# Side-chain swaps in a minibinder against an IPExxxVDY family protein

The target is an IPExxxVDY family protein from Sphingobacteriaceae, or possibly one domain of it.

Target sequence: MNKKFLKLELDFDFILLSITSQLRDYRLCHYINKALDFNFEKVDDHEITFVGQSPKFYSKYLYYIEEVTPFYYLISNKGSDGYLIPELKGSDYFVIIKDFIDDEDLQYFIQTARNIPDIQAIVELDPTKLKSKENLIF

Starting binder sequence: SSLLLQLKEDEEKGEYLFIIVVAKKKKKGVEISQGHIIGIPLSLSKEEMIKEANKFFDKVAKKNPDVSKEEIKEAKEEAKEYIKKIKKAQQ

Here is the predicted structure of the unmutated complex.
């Protein structure tokens, strides 16, 4: 075992928020950016491949300012071929927050996003309770 | 840059070996993470599974040039040993 510090222990030490919204990803990010004064930008898609099938791609956005913010990711639950987390079909998007965020900032994000008219719901989830939780590792 | 690796069998149906890779990637001077996931059918032979795993790691290397060749080589070896253990347990 030559790579103990390189072995991925599935570390779910991130905040997981579920968003229900009929908006397309770029419109959702636009309204979140406007409401929070954020700058979510499109990054490389999250990719999952099953051998013998075409790769599945899920759009992903990032907002991060070095030494100021945690990493905020927004990722689509629905790609070109099915759900990223199939047990949560009512979730259209996830926000994944990596690194430390204090509770005041987290509640501000949630409450501000919840007031966006085209966001029908935003709720915090425990990622360790999902059957497909490994699909959220990036 | 660094590469984090997890190998696990599909707990729900037992049809796949999942290989989950997180690669550290620099973008505009900031280190970010990029995930790559493959499901390899457990019905394949040992040799076929190793071939598919190697192709997967070659794709990961191509998409993440900051990951060293030594890290890719070590990941391939770890996946190969894991596949050997799975197939030995099936005998």
């Amino acid at each position: 075992m030559n790579k103990k510090f390189l072995k991925l222990e599935l570390d779910f030490d991130f905040i997981l928020l579920s968003i229900t919204s009929q908006l397309r990803d770029y419109r959702l990010c636009h309204y979140i950016n406007k409401a929070l004064d954020f700058n979510f930008e499109k990054v490389d898609d999250h990719e999952i491949t099953f051998v013998g099938q075409s790769p599945k791609f899920y759009s992903k956005y990032l907002y991060y300012i070095e030494e100021v913010t945690p990493f905020y990711y927004l990722i689509s639950n629905k790609g070109s071929d099915g759900y990223l987390i199939p047990e949560l079909k009512g979730s259209d998007y996830f926000v994944i927050i990596k690194d430390f965020i204090d509770d005041e900032d987290l509640q501000y994000f949630i409450q501000t996003a919840r007031n966006i008219p085209d966001i029908q719901a935003i709720v915090e989830l425990d990622p360790t309770k999902l059957k497909s939780k490994e699909n959220l590792i990036f | 840059s660094s590469l984090l690796l997890q190998l696990k069998e599909d707990e729900e149906k037992g049809e796949y070996l999942f290989i989950i890779v997180v690669a550290k990637k620099k973008k505009k001077g900031v280190e970010i993470s990029q995930g790559h996931i493959i499901g390899i059918p457990l019905s394949l032979s040992k040799e076929e599974m190793i071939k598919e795993a190697n192709k997967f790691f070659d794709k990961v290397a191509k998409k993440n040039p900051d990951v060293s060749k030594e890290e890719i080589k070590e990941a391939k070896e770890e996946a190969k040993e894991y596949i050997k253990k799975i197939k030995k347990a099936q005998q």

All structures and binding changes described here are computed predictions, not experimental observations.

## The binder's second and third strands

Note on Y16M: predicted binding drops sharply. The binder's Tyr16, on strand 2, rests against the target's Phe50. The mutant cannot be placed reliably on the target, so its contacts are unknown, but a flexible methionine may be a poor substitute for an aromatic ring here. The starting sequence remains the working design.

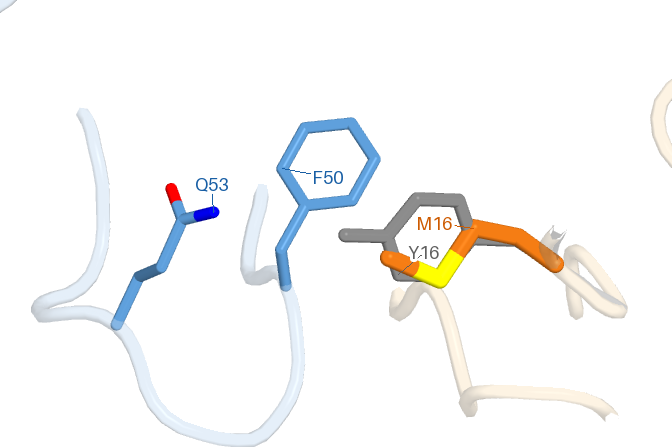
Y16M, overlaid on the earlier pose near the target's Phe50 and Gln53, with the old side chain gray, the new one orange and target residues blue. Here and below, any dashes link polar atoms that lie close in one sampled model; the text counts only contacts that most of the models share.

With K27W, the binder is expected to bind far more tightly. Lys27, on strand 2, only grazes the target's Val43, whereas tryptophan lies against Glu41, Val43 and Leu62. The broad indole probably covers nonpolar surface that lysine leaves exposed. The binder also gains hydrogen bonds from Ser33 to the target's Phe138 backbone and from Lys59 to the target's Thr49. This mutant becomes the working design.

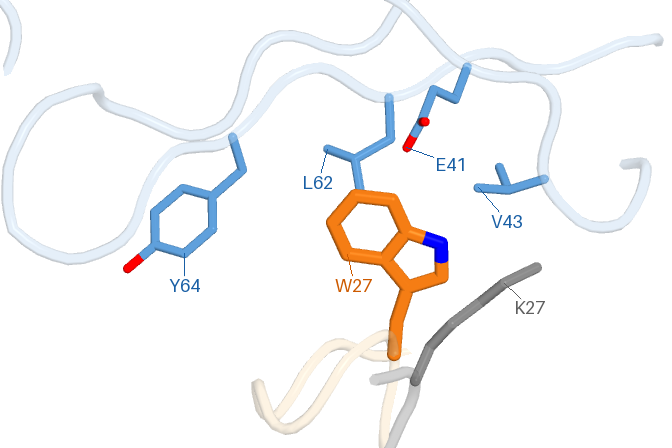
K27W beside the target's Glu41, Val43, Leu62 and Tyr64.

With Y16F and Q34D, predicted affinity for the target falls. Phe16 keeps the contact with the target's Phe50. On strand 3, Asp34 loses glutamine's hydrogen bond to the target's Asp45 backbone and only brushes Phe138, and the binder's Lys59 releases Thr49. Either the missing hydroxyl or the new charge near target aspartates could be responsible. Neither swap is kept.

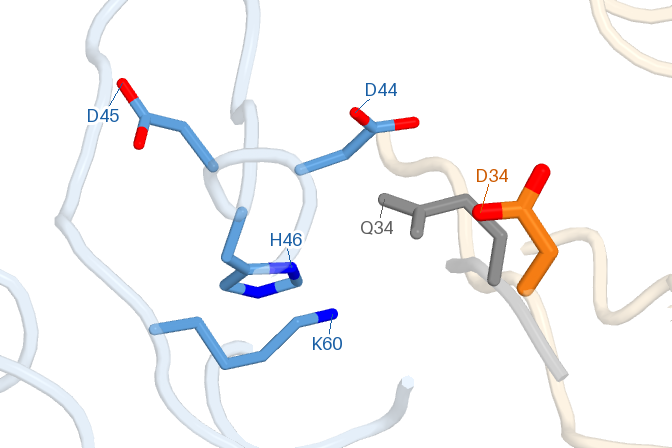
Q34D with the target's Asp44, Asp45, His46 and Lys60.

## The N-terminus and the sheet

For S1N with K13E, predicted binding goes down. The binder's Ser1 sits against the target's Phe5, which asparagine hardly reaches. Loop position 13 has no stable target contact with either charge. These small differences do not establish a cause, and the pair is discarded.

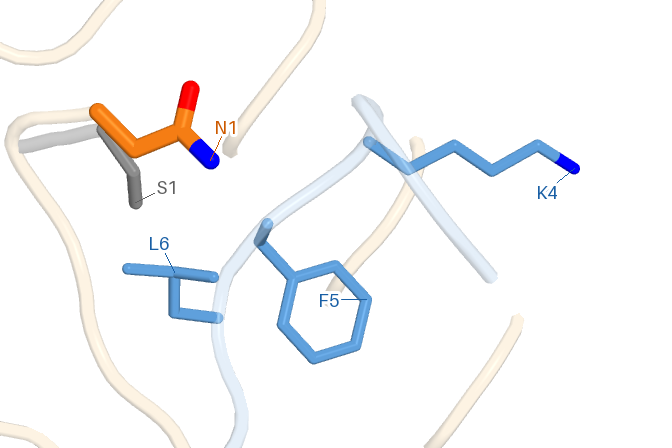
S1N next to the target's Lys4, Phe5 and Leu6.

The V30I mutant is expected to bind about as tightly as the working design. On strand 3, Val30 meets the target's Tyr64 and Phe71, while isoleucine meets only Tyr64. The binder's Leu3 gains a backbone hydrogen bond to the target's Leu6. Either branched side chain seems acceptable, and valine stays.

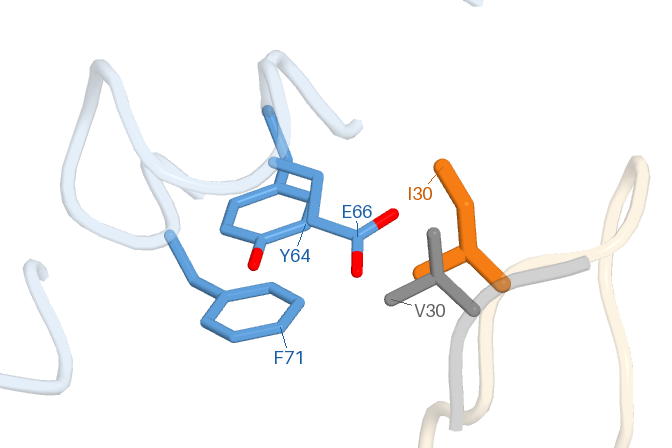
V30I among the target's Tyr64, Glu66 and Phe71.

With Q34G, computed affinity stays roughly where it was. Glycine gives up the hydrogen bond to the target's Asp45 backbone and just skims Phe138. That bond therefore appears dispensable, and its loss alone is unlikely to explain the earlier Y16F and Q34D result. Gln34 is retained.

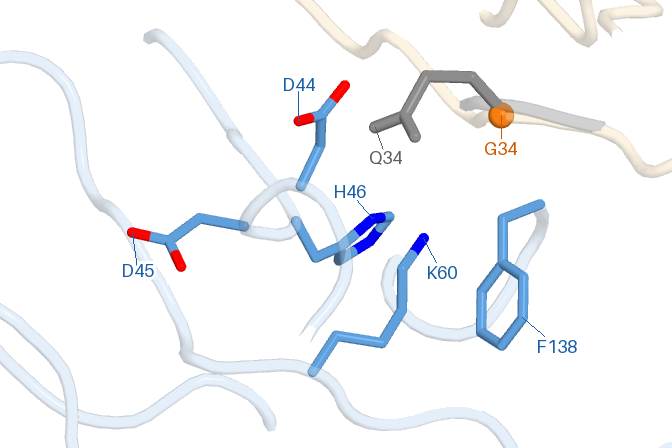
Q34G near the target's Asp44, Asp45, His46, Lys60 and Phe138.

Note on L4I with E52K: modelled binding goes down steeply. On strand 1, Leu4 nestles against the target's Leu6 and Leu8, but isoleucine contacts Lys7 instead. Position 52, on helix 1, touches the target's Val51 with either charge, and the binder's Lys59 loses its bond to Thr49. Branching close to the backbone may spoil the leucine packing, though the charge reversal could also contribute. Both swaps are dropped.

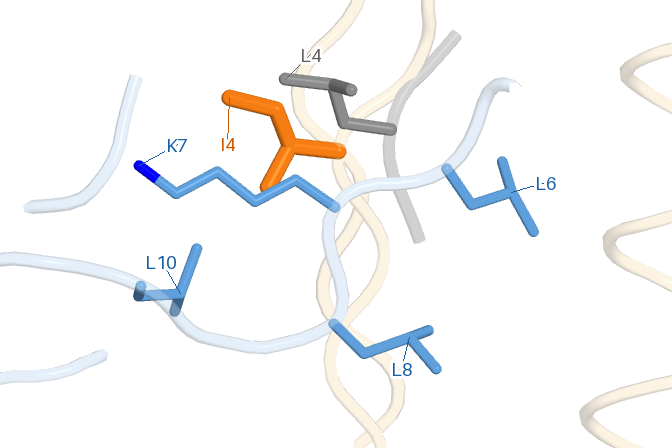
L4I alongside the target's Leu6, Lys7, Leu8 and Leu10.

With I20F and I37M, the binder is expected to bind less tightly. Ile20, on strand 2, contacts the target's Leu8, Leu10, Glu134 and Ile137, and phenylalanine keeps only Leu10 and Glu134. On strand 3, Met37 retains the target's Ile48 and reaches Phe50, but loses Asn135 and the backbone pairing with Thr49. Binder residues Val30, Ser33 and Gln34 also lose contacts, suggesting that the sheet sits less snugly. Both isoleucines stay.

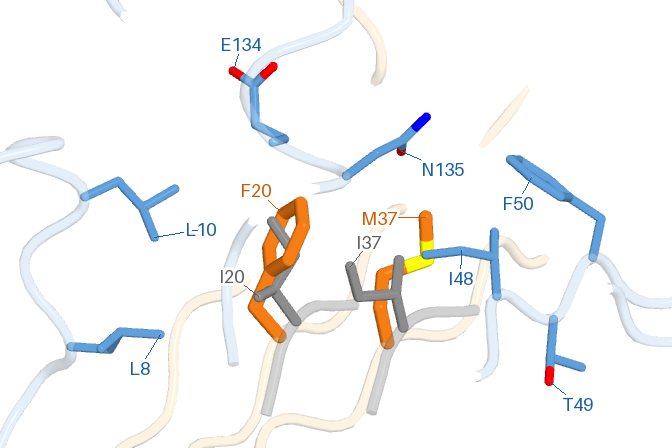
I20F and I37M with the target's Leu8, Leu10, Ile48, Thr49, Phe50, Glu134 and Asn135.

## The second helix and the strand contacts

With E70D, predicted affinity is essentially unchanged. Neither acid holds a lasting target contact from this position on helix 2, so shortening the side chain presumably matters little. The working design keeps Glu70.

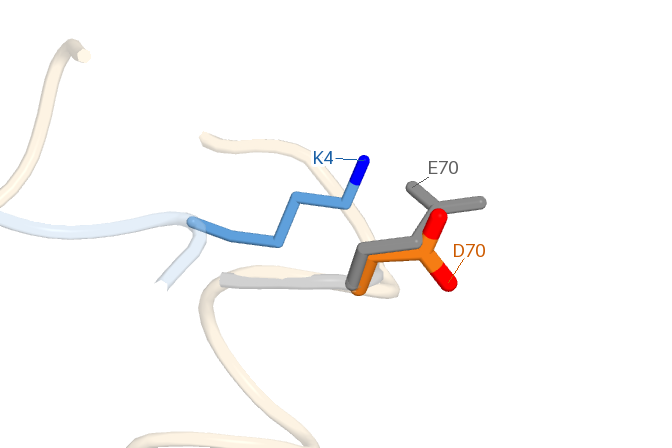
E70D and the target's Lys4.

For Y16R with K25E, predicted binding goes down sharply. The swaps remove the binder's ring beside the target's Phe50 and place an acid on strand 2 where Lys25 forms a salt bridge with the target's Asp44. No dependable pose emerges. Lost aromatic packing would agree with Y16M, but charge repulsion may add to it. The mutant is set aside.

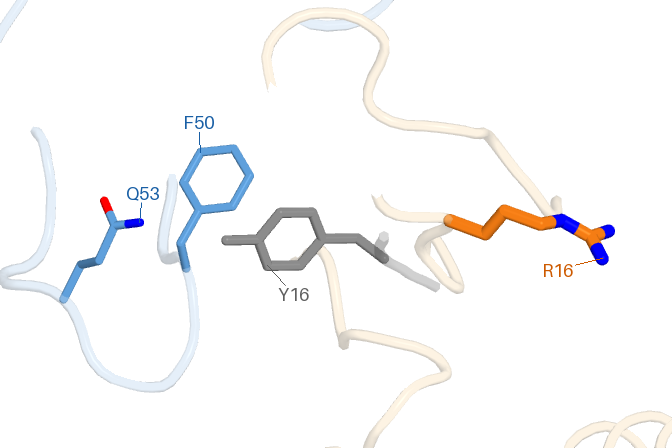
Y16R, overlaid on the earlier pose near the target's Phe50 and Gln53.

The E78R mutant is expected to bind less tightly. Glu78, on helix 2, leans on the target's Phe5, whereas arginine makes only glancing contact with Leu6. The bond from the binder's Lys59 to Thr49 also disappears. The target's N-terminal segment is rich in lysine and plausibly prefers an acidic neighbor. Glu78 stays.

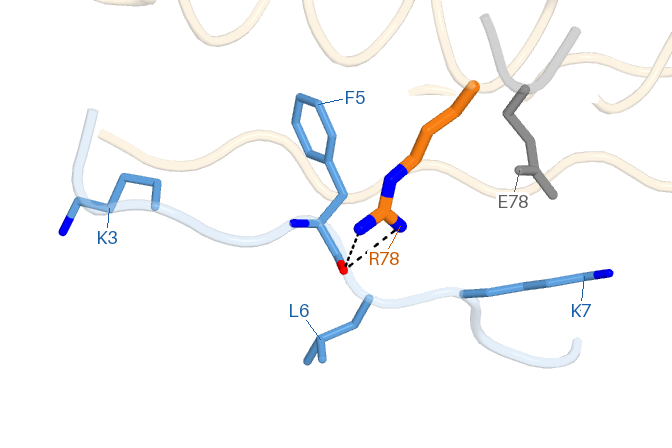
E78R near the target's Lys3, Phe5, Leu6 and Lys7.

With Q6H and Q34E, computed affinity holds about level. On strand 1, His6 preserves glutamine's packing against the target's Leu8 and Leu10 and adds a hydrogen bond to the Leu8 backbone. Glu34 loses the bond to the target's Asp45 and brings a like charge near Asp44, while the binder's Glu78 gains a salt bridge to Lys7. These effects may cancel or may each be small. Neither swap is adopted.

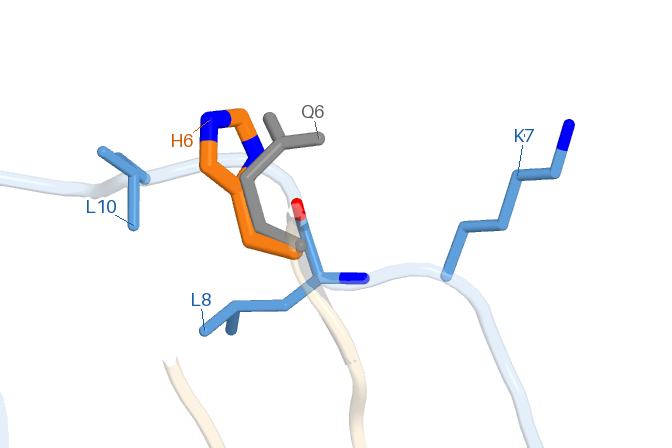
Q6H beside the target's Lys7, Leu8 and Leu10.

Note on L4V with I38V: predicted binding goes down. Val4 leaves the target's Leu6 and Leu8 and scarcely reaches Lys7. On strand 3, Val38 keeps the target's Thr49 but loses Val51, and the hydrogen bonds from the binder's Gln34 and Lys59 vanish. The shift at position 4 resembles that with isoleucine, although neither swap is tested alone. The longer side chains stay.

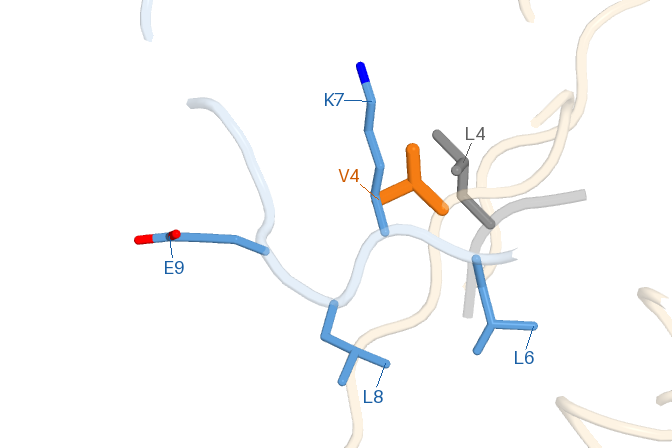
L4V with the target's Leu6, Lys7, Leu8 and Glu9.

## The sheet and its adjoining loops

With S1N and G39Y, the binder is expected to bind more tightly. On strand 3, Tyr39 preserves glycine's backbone pairing with the target's Thr49 and Val51, adds packing against Ile48 and Phe50, and hydrogen-bonds to Asn135. The binder's Phe18 shifts from Phe50 to Glu134. Asn1 keeps the contact with the target's Phe5 and, like the binder's Leu3, gains a backbone bond to Leu6. Both swaps enter the working design.

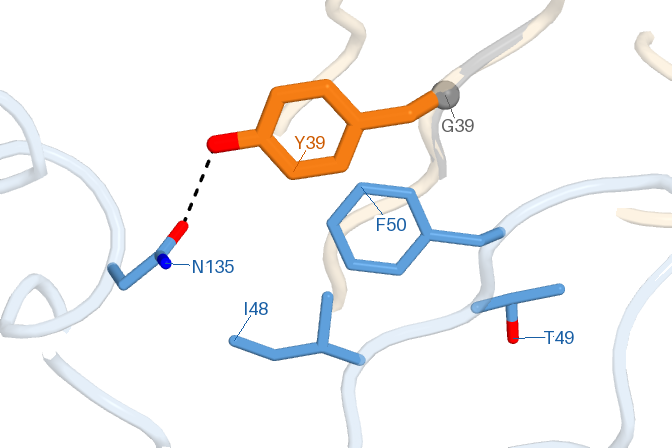
G39Y among the target's Ile48, Thr49, Phe50 and Asn135.

With the reversion Y39G, predicted affinity falls. Backbone pairing survives, but the side-chain contacts with the target's Ile48, Phe50 and Asn135 are gone, and the binder's Phe18 returns to Phe50. Because Asn1 is still present, this isolates a contribution from tyrosine, which probably fills space that glycine leaves empty. Tyr39 stays.

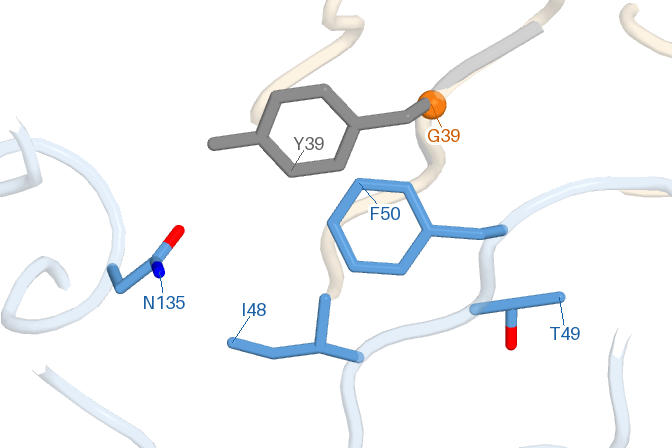
Y39G at the target's Ile48, Thr49, Phe50 and Asn135.

For I20F alone, predicted binding goes down. Here Ile20 touches the target's Leu8 and Ile137. Phenylalanine contacts Leu10, Glu134 and Ile137 but loses Leu8, and the binder's Ile37 parts from the target's Ile48. New hydrogen bonds to the target's Lys4 backbone do not compensate. As in the earlier double mutant, the rigid ring seems to fit this site poorly, and isoleucine is retained.

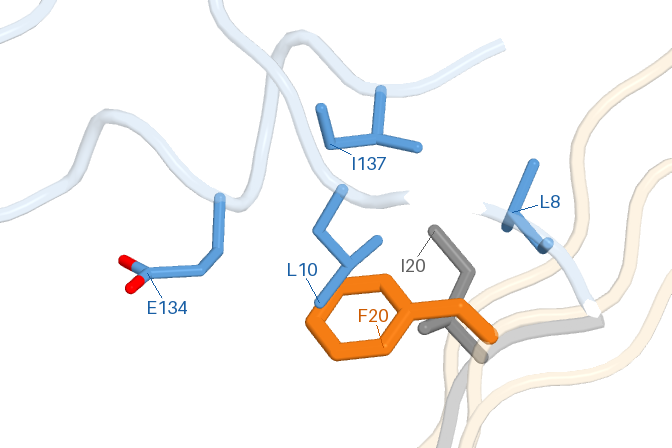
I20F among the target's Leu8, Leu10, Glu134 and Ile137.

With S2K and F18L, the binder is expected to bind more tightly. Ser2, in the N-terminal loop, touches the target's Leu6 and Leu8, whereas lysine has no persistent contact. On strand 2, Leu18 lies against the target's Glu134 just as phenylalanine does. The contacts do not explain the gain, and neither swap can be credited separately. Both join the working design.

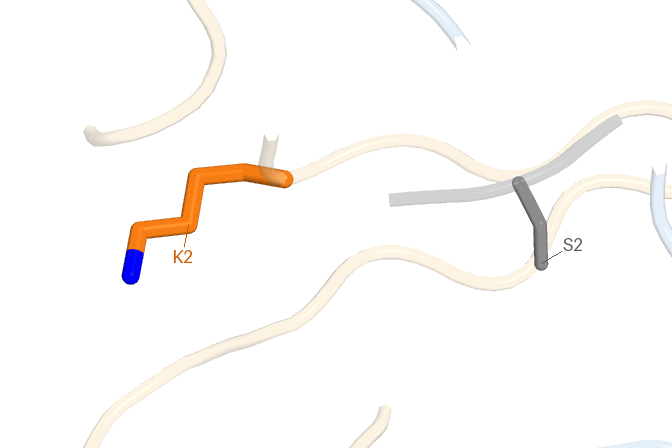
S2K, with the previous binder overlaid on the new pose and no target residue close enough to draw.

With K28Q, modelled affinity stays about where it was. This binder loop residue trades a salt bridge to the target's Glu41 for a hydrogen bond to the same side chain. A polar partner seems sufficient, with or without the charge. Lys28 remains.

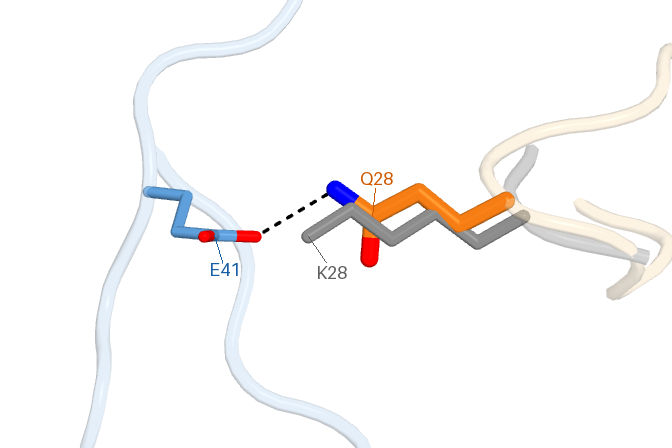
K28Q facing the target's Glu41.

Note on Y39G in the updated working design: predicted binding again goes down. Glycine keeps the backbone bonds to the target's Thr49 and Val51 but loses packing against Ile48, Phe50 and Asn135, along with the Asn135 hydrogen bond. The binder's Leu4 gains contact with the target's Leu6, which does not offset the loss. Tyrosine thus appears useful with either phenylalanine or leucine at position 18, and it is kept.

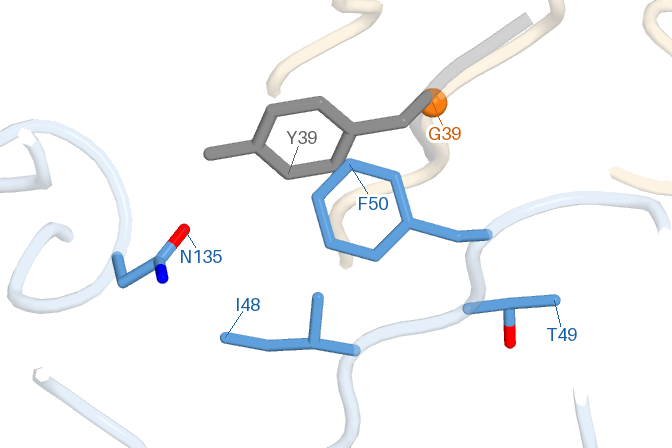
Y39G beside the target's Ile48, Thr49, Phe50 and Asn135.

## The whole interface

The best design overall carries S1N, S2K, F18L, K27W and G39Y. It is predicted to bind far more tightly than the starting design, and its interface is modelled with confidence.

Final binder sequence: NKLLLQLKEDEEKGEYLLIIVVAKKKWKGVEISQGHIIYIPLSLSKEEMIKEANKFFDKVAKKNPDVSKEEIKEAKEEAKEYIKKIKKAQQ

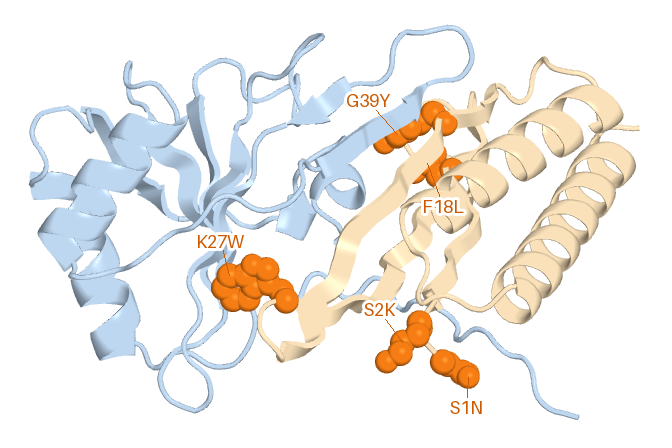
The final complex, with the target pale blue, the binder pale orange and side chains that differ from the start shown as orange spheres.

The predictions favor a binder that pairs backbones with the target in two places: strand 1 along the target's Leu6 and Leu8, and strand 3 along Thr49 and Val51. Large aromatic side chains give the clearest gains at two binder positions. Trp27 covers the target's Val43 and Leu62, while Tyr39 packs against Ile48 and Phe50 and hydrogen-bonds to Asn135.

They also favor keeping the binder's Tyr16 beside the target's Phe50, the aliphatic Ile20 near Leu8 and Ile137, and the acidic Glu78 by the target's lysine-rich N-terminus. Support for the binder's Leu4, Lys25, Ile37 and Ile38 is less direct, since it comes only from double mutants. Binder positions 28, 30 and 70 tolerate the conservative swaps tried, and position 34 tolerates glycine.

The swaps to avoid, on these predictions, are methionine at 16, phenylalanine at 20, glycine at 39 and arginine at 78. Arginine at 16 and isoleucine or valine at 4 are also suspect. Bulk appears to help where it covers open target surface, and to hurt where it disturbs packing that already fits.